A phenylalanine on a helix, with another aromatic ring, a glutamate and a lysine close by, lay at the heart of the site addressed by a 65-residue minibinder. The target was a DUF4219 domain-containing protein from Austropuccinia psidii MF-1. All structures here were predicted, and every change in binding was computed from them rather than measured.

Target sequence: MGNDFNPELSDKYKLTGSNYIDWKQRMRSLILIRGYYNMVTGQESPDKCAEQEKIDPDRKRIAYAIISLNCDIKIASHFDNKCNLNPTLLWTFLEEFYLPKTIQNQATYFSSFFLPLYLKET

Starting binder: MRITAYMKLGNVESEMVGDIEGDRVVVTERSHLNSEEFDATEEEVEEISREEFIEILRRIIKASQ

Here is the predicted structure of the unmutated complex.
């Protein structure tokens, strides 16, 4: 009987445009357990990365797969050709795009109401 | 009847458009990330009740205070 490691969150916890903050906390735990956190977050030096790839040549591909597996399928289509199986680039992309989208409900935008409401005109 | 809301946060511009059709509203949200490293667009379309759409508008207005 081996160790139980399930890299996949349940479907309701997959990344969407609304849950990045909660998603990141769960993903951080998964990536930490596998030992890939410093690589994914860009905190691992190139020399350390090269040394680790000799020991675990699939580490980048595995980290990318773990992150991608936990994104909604619609979101995955946005990065398949842009991140080139680079988990650090994917991690950065997801933050740049989905942290602002998650915050949207509470941000103030003065330009939001350029058009008046005309309820009786329909 | 069409109501549009616009937001920009960081390198992401977002537009929400509500097309009101009786008691139903077709809501289109389009987001565009444009940074030095990335250029990506996401669109989501869903149909919700007019009551749900008005609640979304209330939350946007409340957040602007």
């Amino acid at each position: 009987m081996g160790n139980d490691f399930n890299p996949e969150l349940s479907d309701k916890y997959k990344l969407t445009g609304s849950n990045y903050i909660d998603w990141k906390q769960r993903m951080r735990s998964l990536i930490l357990i596998r030992g890939y956190y410093n690589m994914v977050t860009g905190q691992e030096s190139p020399d350390k990365c090269a040394e680790q790839e000799k020991i675990d040549p699939d580490r980048k591909r595995i980290a990318y797969a773990i992150i991608s597996l936990n994104c909604d399928i619609k979101i995955a289509s946005h990065f398949d050709n842009k991140c080139n199986l680079n988990p650090t680039l994917l991690w950065t992309f997801l933050e740049e795009f989905y942290l602002p989208k998650t915050i949207q409900n509470q941000a103030t935008y003065f330009s939001s109401f350029f058009l008046p409401l005309y309820l009786k005109e329909t | 009847m069409r109501i549009t809301a616009y937001m920009k946060l960081g390198n992401v511009e977002s537009e929400m458009v509500g097309d009101i059709e009786g008691d139903r509203v077709v809501v289109t949200e389009r987001s565009h990330l444009n940074s030095e490293e990335f250029d990506a667009t996401e669109e989501e379309v869903e149909e919700i009740s007019r009551e749900e759409f008005i609640e979304i508008l209330r939350r946007i207005i409340k957040a602007s205070q």

The binder initially laid its sheet against the target's helices, with its V12, S31, L33, A40 and E42 gathered around that phenylalanine, F97. Each mutant was made from the best design so far, the parent, and compared with it. Swaps always refer to the binder, and were carried forward only when a mutant became the parent.

L33A shortened a leucine in the third strand that rested on the target's F93, E96 and F97. Predicted affinity was lower. The mutant could not be placed reliably on the target, but alanine was presumably too small to cover the aromatic rings.

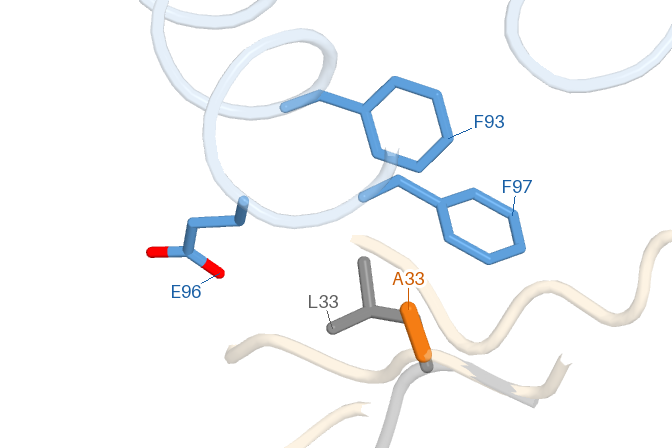
L33A beside target F93, E96 and F97, with the old side chain gray, the new one orange and target residues blue. Only one of the repeated predictions is pictured each time, with dashes for its possible hydrogen bonds; the discussion ignores those that don't recur across predictions.

At the amino terminus, M1R replaced a methionine that grazed target L117 and Y118. The modelled interaction was about as strong as before. In a shifted pose, the arginine brushed target E121 and T122, and the binder's first strand made backbone hydrogen bonds to target K120 and T122. These additions brought no evident benefit.

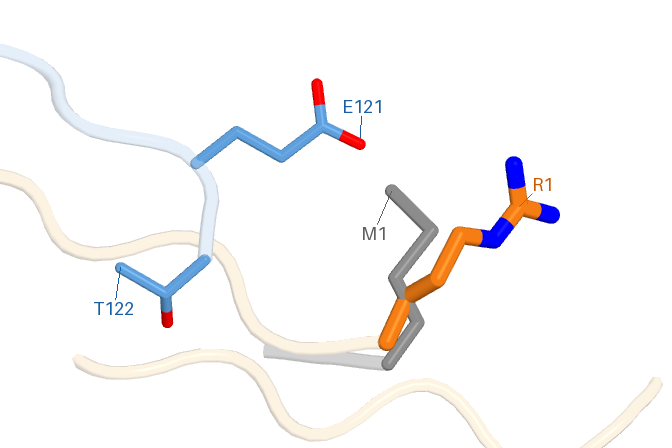
M1R with target E121 and T122.

S31Q lengthened a third-strand serine that lay against target F97 and K101 and hydrogen-bonded to the lysine. This mutant was expected to be a weaker binder. No dependable pose emerged; glutamine can also form hydrogen bonds, but may have been too long for the space.

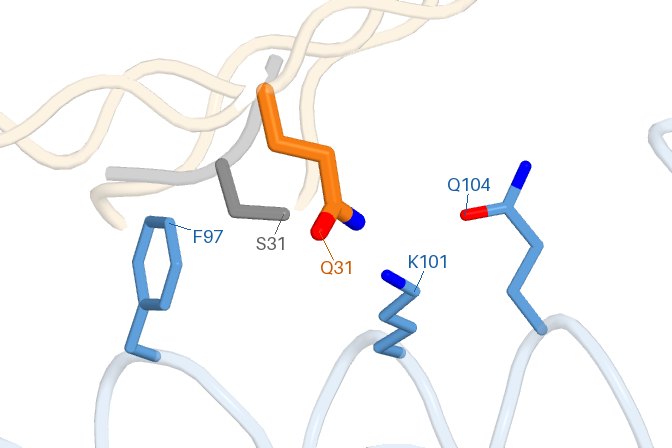
S31Q near target F97, K101 and Q104.

R2Q, G10M and S14T came together. Neither R2 in the binder's first strand nor G10 in the following loop had a steady partner, while S14 in the second strand hydrogen-bonded to target Q104. Predicted affinity was higher, and the mutant became the parent. Q2 now hydrogen-bonded to target T122, M10 lay on target P100, and T14 kept the bond to Q104. The pose shifted, and binder M7 lost touch with Q104. Covering the nonpolar proline ring plausibly contributed, though no swap could be credited alone.

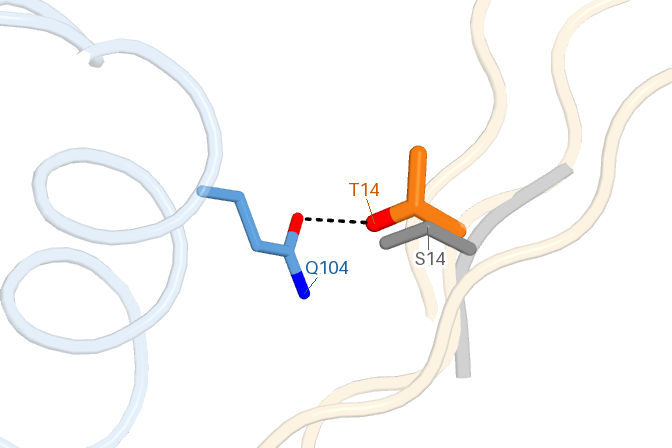
S14T beside target Q104.

In the first strand, A5V and Y6R changed an alanine that skimmed target L117 and Y118 and a tyrosine that leaned on target P116 and Y118. Predicted affinity hardly moved. Neither new residue held a steady contact, suggesting that the tyrosine's packing mattered little in this parent or that its loss was offset.

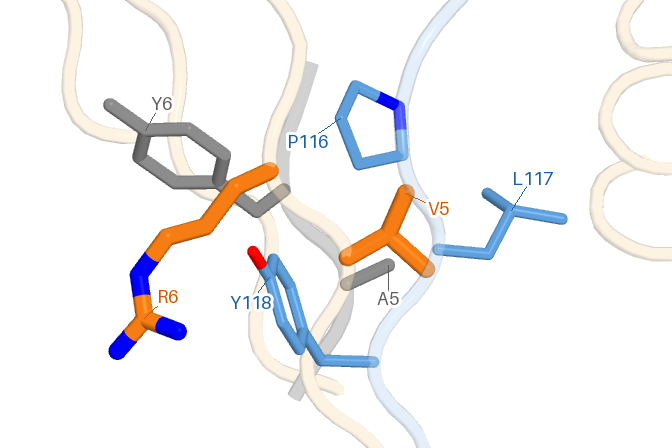
A5V and Y6R alongside target P116, L117 and Y118.

F38A removed the ring of a loop phenylalanine that lay across target T92, F93 and E96. The modelled interaction became far weaker, and the binder's position was uncertain. The ring probably anchored the loop by burying a stretch of helix surface that a methyl group could not reach.

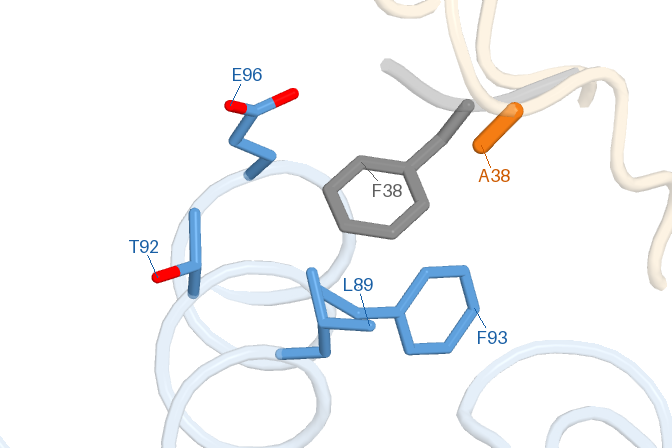
F38A with target L89, T92, F93 and E96.

L9G and S64A altered a first-strand leucine seated among target P100, I103 and Q104 and a helix serine touching target L117. The pair was expected to hurt greatly. There was no trustworthy complex to inspect. Glycine both removes a hydrophobic side chain and loosens a strand, making L9G the likelier cause, although it was not tested alone.

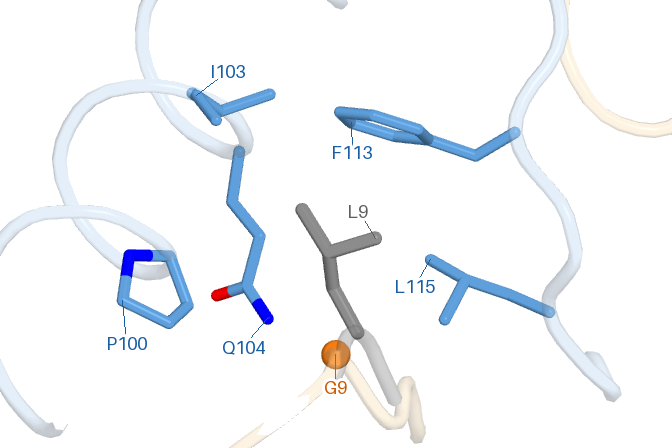
L9G among target P100, I103, Q104, F113 and L115.

A40F enlarged a fourth-strand alanine in contact with target K82, F93 and F97. The mutant was expected to be a stronger binder and took over as parent. The ring kept those neighbors and reached target H78, apparently filling space that alanine had left open. Elsewhere, binder Y6 gained a backbone hydrogen bond to target Y118, and binder M7 and L9 met target L117 and L115, respectively. Binder E42 gave up its packing against target Y98 and its salt bridge to target K101.

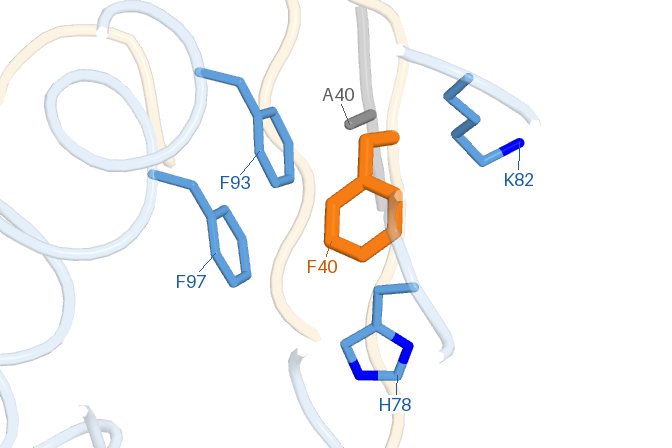
A40F amid target H78, K82, F93 and F97.

Q2A, E29Q and I61L were spread across the binder. Q2 had hydrogen-bonded to target T122 through both backbone and side chain, E29 in the third strand had formed a salt bridge with target K101, and I61 in the helix had touched target L119. Predicted affinity was much lower, with no reliable pose. Neutralizing E29 may have been costly now that binder E42 no longer paired with K101, but the other swaps could share the blame.

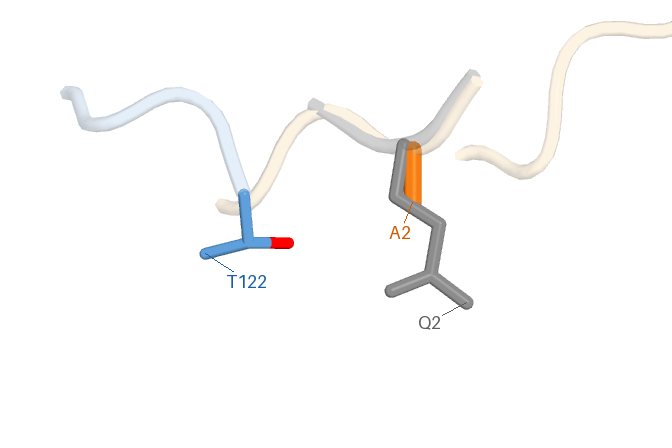
Q2A next to target T122.

Another mutant combined M1R, F40V and K62R. The terminal methionine had brushed target E121, the phenylalanine had nestled among target H78, K82, F93 and F97, and the helix lysine had rested on target S111. The modelled interaction got weaker. Valine lost H78 and F97, and R62 only grazed target T108. New salt bridges, from binder R1 to target E121 and binder E42 to target K101, did not compensate. Loss of the ring seemed the likeliest cause, in keeping with A40F.

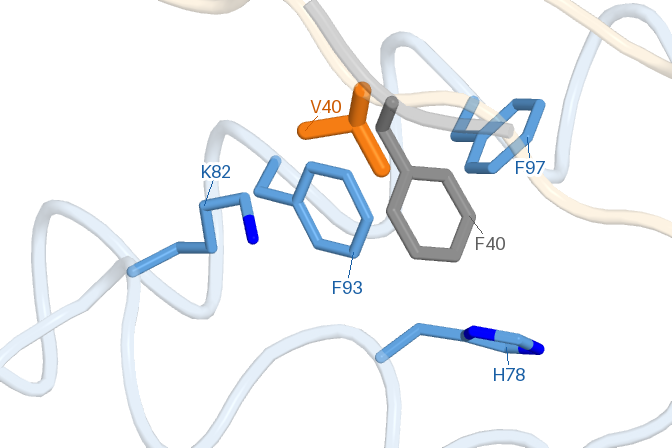
F40V amid target H78, K82, F93 and F97.

In the binder's helix, I60M replaced an isoleucine lying against target T108 and L117. The swap was expected to help, and this mutant became the parent. Methionine retained only L117, so the contacts did not explain the gain. Its flexible, unbranched chain may simply have fitted the helix or the interface more comfortably.

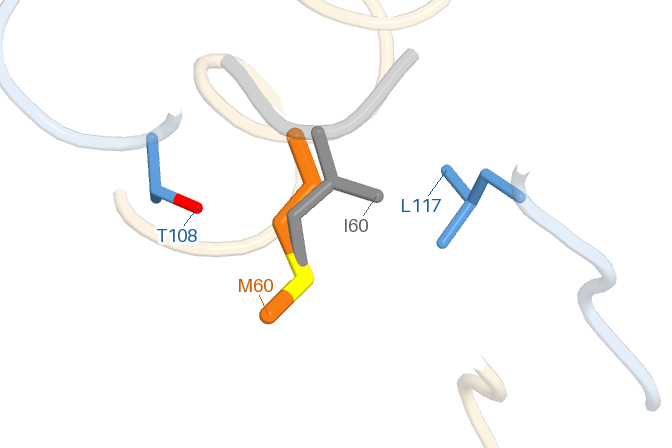
I60M with target T108 and L117.

Y6Q exchanged the first-strand tyrosine that both lay against target Y118 and paired with its backbone. Predicted affinity fell. Glutamine still touched and hydrogen-bonded to Y118, but the backbone pairing disappeared, as did that between binder A63 and target L115, while binder M7 and V12 gained contacts with target Q104. Tyrosine perhaps supported the strand pairing. That bond to Y118 had formed only with A40F, which could explain why arginine was tolerated here earlier.

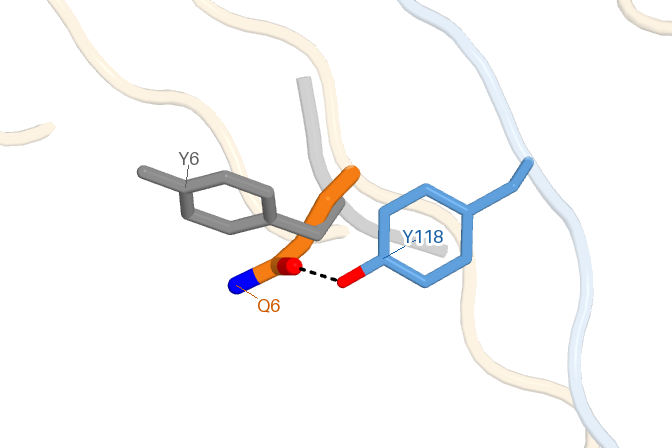
Y6Q beside target Y118.

L9F, M10L and S64N changed the leucine on target P100, I103 and Q104, the loop methionine on target L99 and P100, and the helix serine on target L117. The result was expected to be a far weaker binder. F9 added target L115 and N64 hydrogen-bonded to the L117 backbone, but L10 lost L99. Binder E29 also lost its salt bridge to target K101, and binder A63 its backbone bond to L115. The bulkier ring may have disturbed the wider fit, though the swaps were not separated.

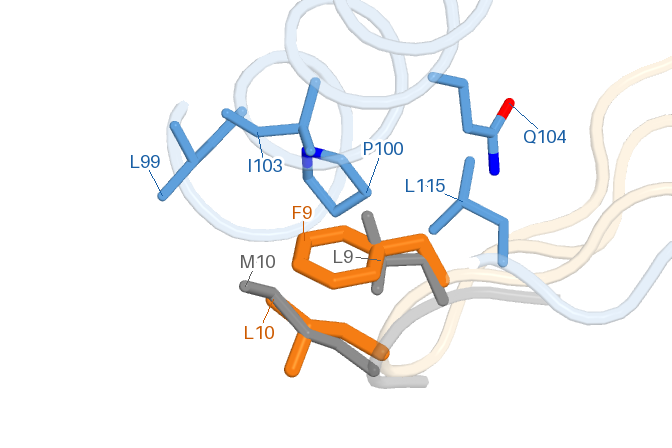
L9F and M10L near target L99, P100, I103, Q104 and L115.

L33P, E42D and R59L were made together. The leucine had covered target F93, E96 and F97. The fourth-strand glutamate had touched target H78 and F97 and hydrogen-bonded to H78 and Y98, and the helix arginine had lain along target T108 and Y109, bonding to the latter's backbone. Predicted affinity dropped sharply, and no convincing pose was found. Proline lacks the amide hydrogen used in sheet pairing and was an obvious suspect, but the shorter acid and the missing arginine could also have contributed.

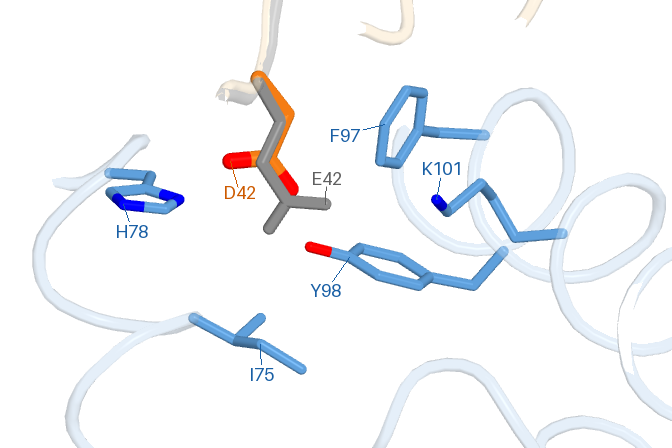
E42D with target I75, H78, F97, Y98 and K101.

I3M, L33I and L57I exchanged one hydrophobic residue for another at each position. Binder I3 in the first strand and L57 in the helix had only skimmed target K120 and L119, respectively, whereas L33 sat on target F93, E96 and F97. The combination was expected to hurt. M3 and I57 remained peripheral, while I33 lost F93, nearby binder S35 lost its hydrogen bond to E96, and binder M10 left target L99. Isoleucine, branching nearer the backbone, probably could not match leucine's reach.

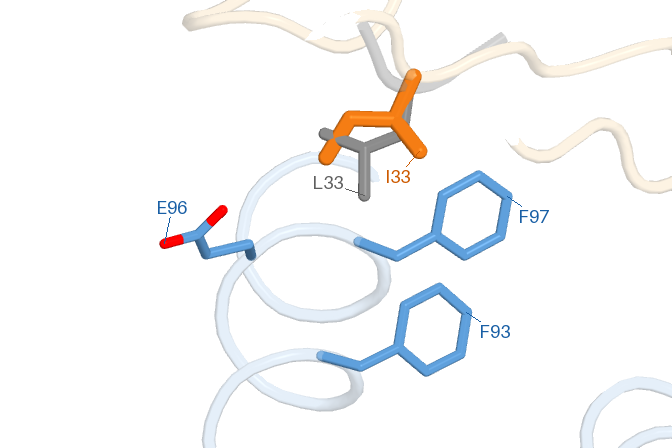
L33I against target F93, E96 and F97.

Near the end of the binder's helix, A63L enlarged an alanine that touched target A107 and shared a backbone hydrogen bond with target L115. The modelled interaction weakened. Leucine kept A107 and reached target S111 and F113, but the backbone bond was gone. The extra bulk may have held the target's loop away from the binder.

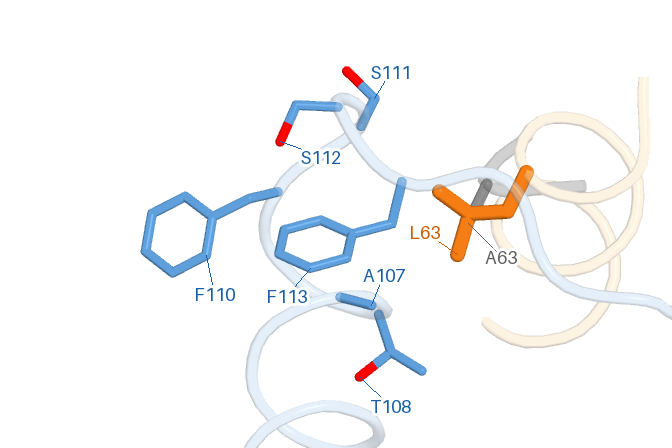
A63L near target A107, T108 and F110 through F113.

M1R and I3V replaced the terminal methionine, which now rested on target E121, and the isoleucine at the fringe of target K120. Predicted affinity was essentially unchanged. Arginine formed a salt bridge with E121, and valine made only glancing contacts. An ion pair at a mobile chain end may barely repay the cost of displacing water.

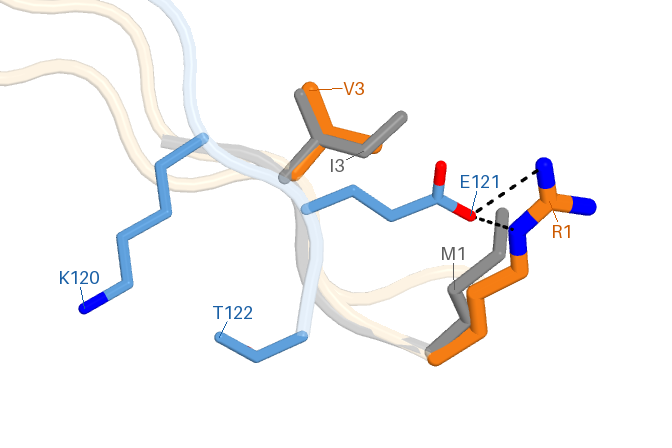
M1R and I3V alongside target K120, E121 and T122.

E21S and E37K changed two loop glutamates. Binder E21 had no steady contact with the target, while E37 sat close to the like charge of target E96. The modelled interaction became far stronger, and the mutant became the parent. S21 remained uninvolved and K37 merely brushed target T92, so relief of repulsion was a likelier explanation than any direct bond. Binder M7 and T14 also settled against target Q104, and binder L9 against target P116. Both swaps reduced the binder's negative charge, and their shares could not be told apart.

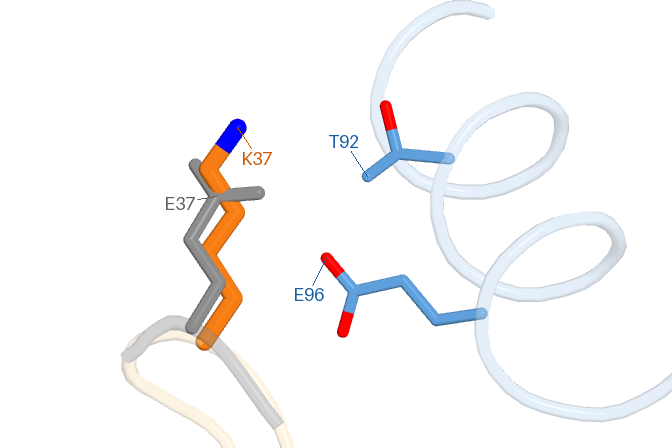
E37K beside target T92 and E96.

That mutant was the best design overall. It carried R2Q, G10M, S14T, E21S, E37K, A40F and I60M, had a confidently predicted interface, and was expected to be a far stronger binder than the starting design.

Final binder: MQITAYMKLMNVETEMVGDISGDRVVVTERSHLNSEKFDFTEEEVEEISREEFIEILRRMIKASQ

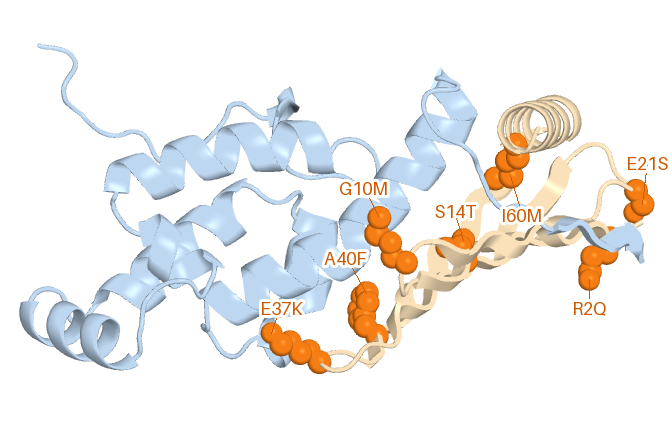
The whole final complex, with the target pale blue, the binder pale orange and side chains that differ from the start as orange spheres.

The predictions favored close hydrophobic cover over the target's F93 and F97, supplied by leucine at binder position 33 and phenylalanines at 38 and 40, with a small serine at 31. Around target P100, they favored designs with leucine at binder position 9 and methionine at 10, though those positions were changed only in combination. The preferred charge pattern, also inferred from combined swaps, kept binder E29 opposite target K101 and removed the acid at binder position 37 near target E96.

Along the target's L115 to T122, the favored design made backbone hydrogen bonds through binder positions 2, 4, 6 and 63, with tyrosine preferred to glutamine at 6, alanine to leucine at 63, and methionine to isoleucine at 60. The predictions argued against trimming the hydrophobic anchors, putting isoleucine or proline at 33, or adding bulk at 31 and 63, and they gave no reward for an extra salt bridge at the binder's amino terminus.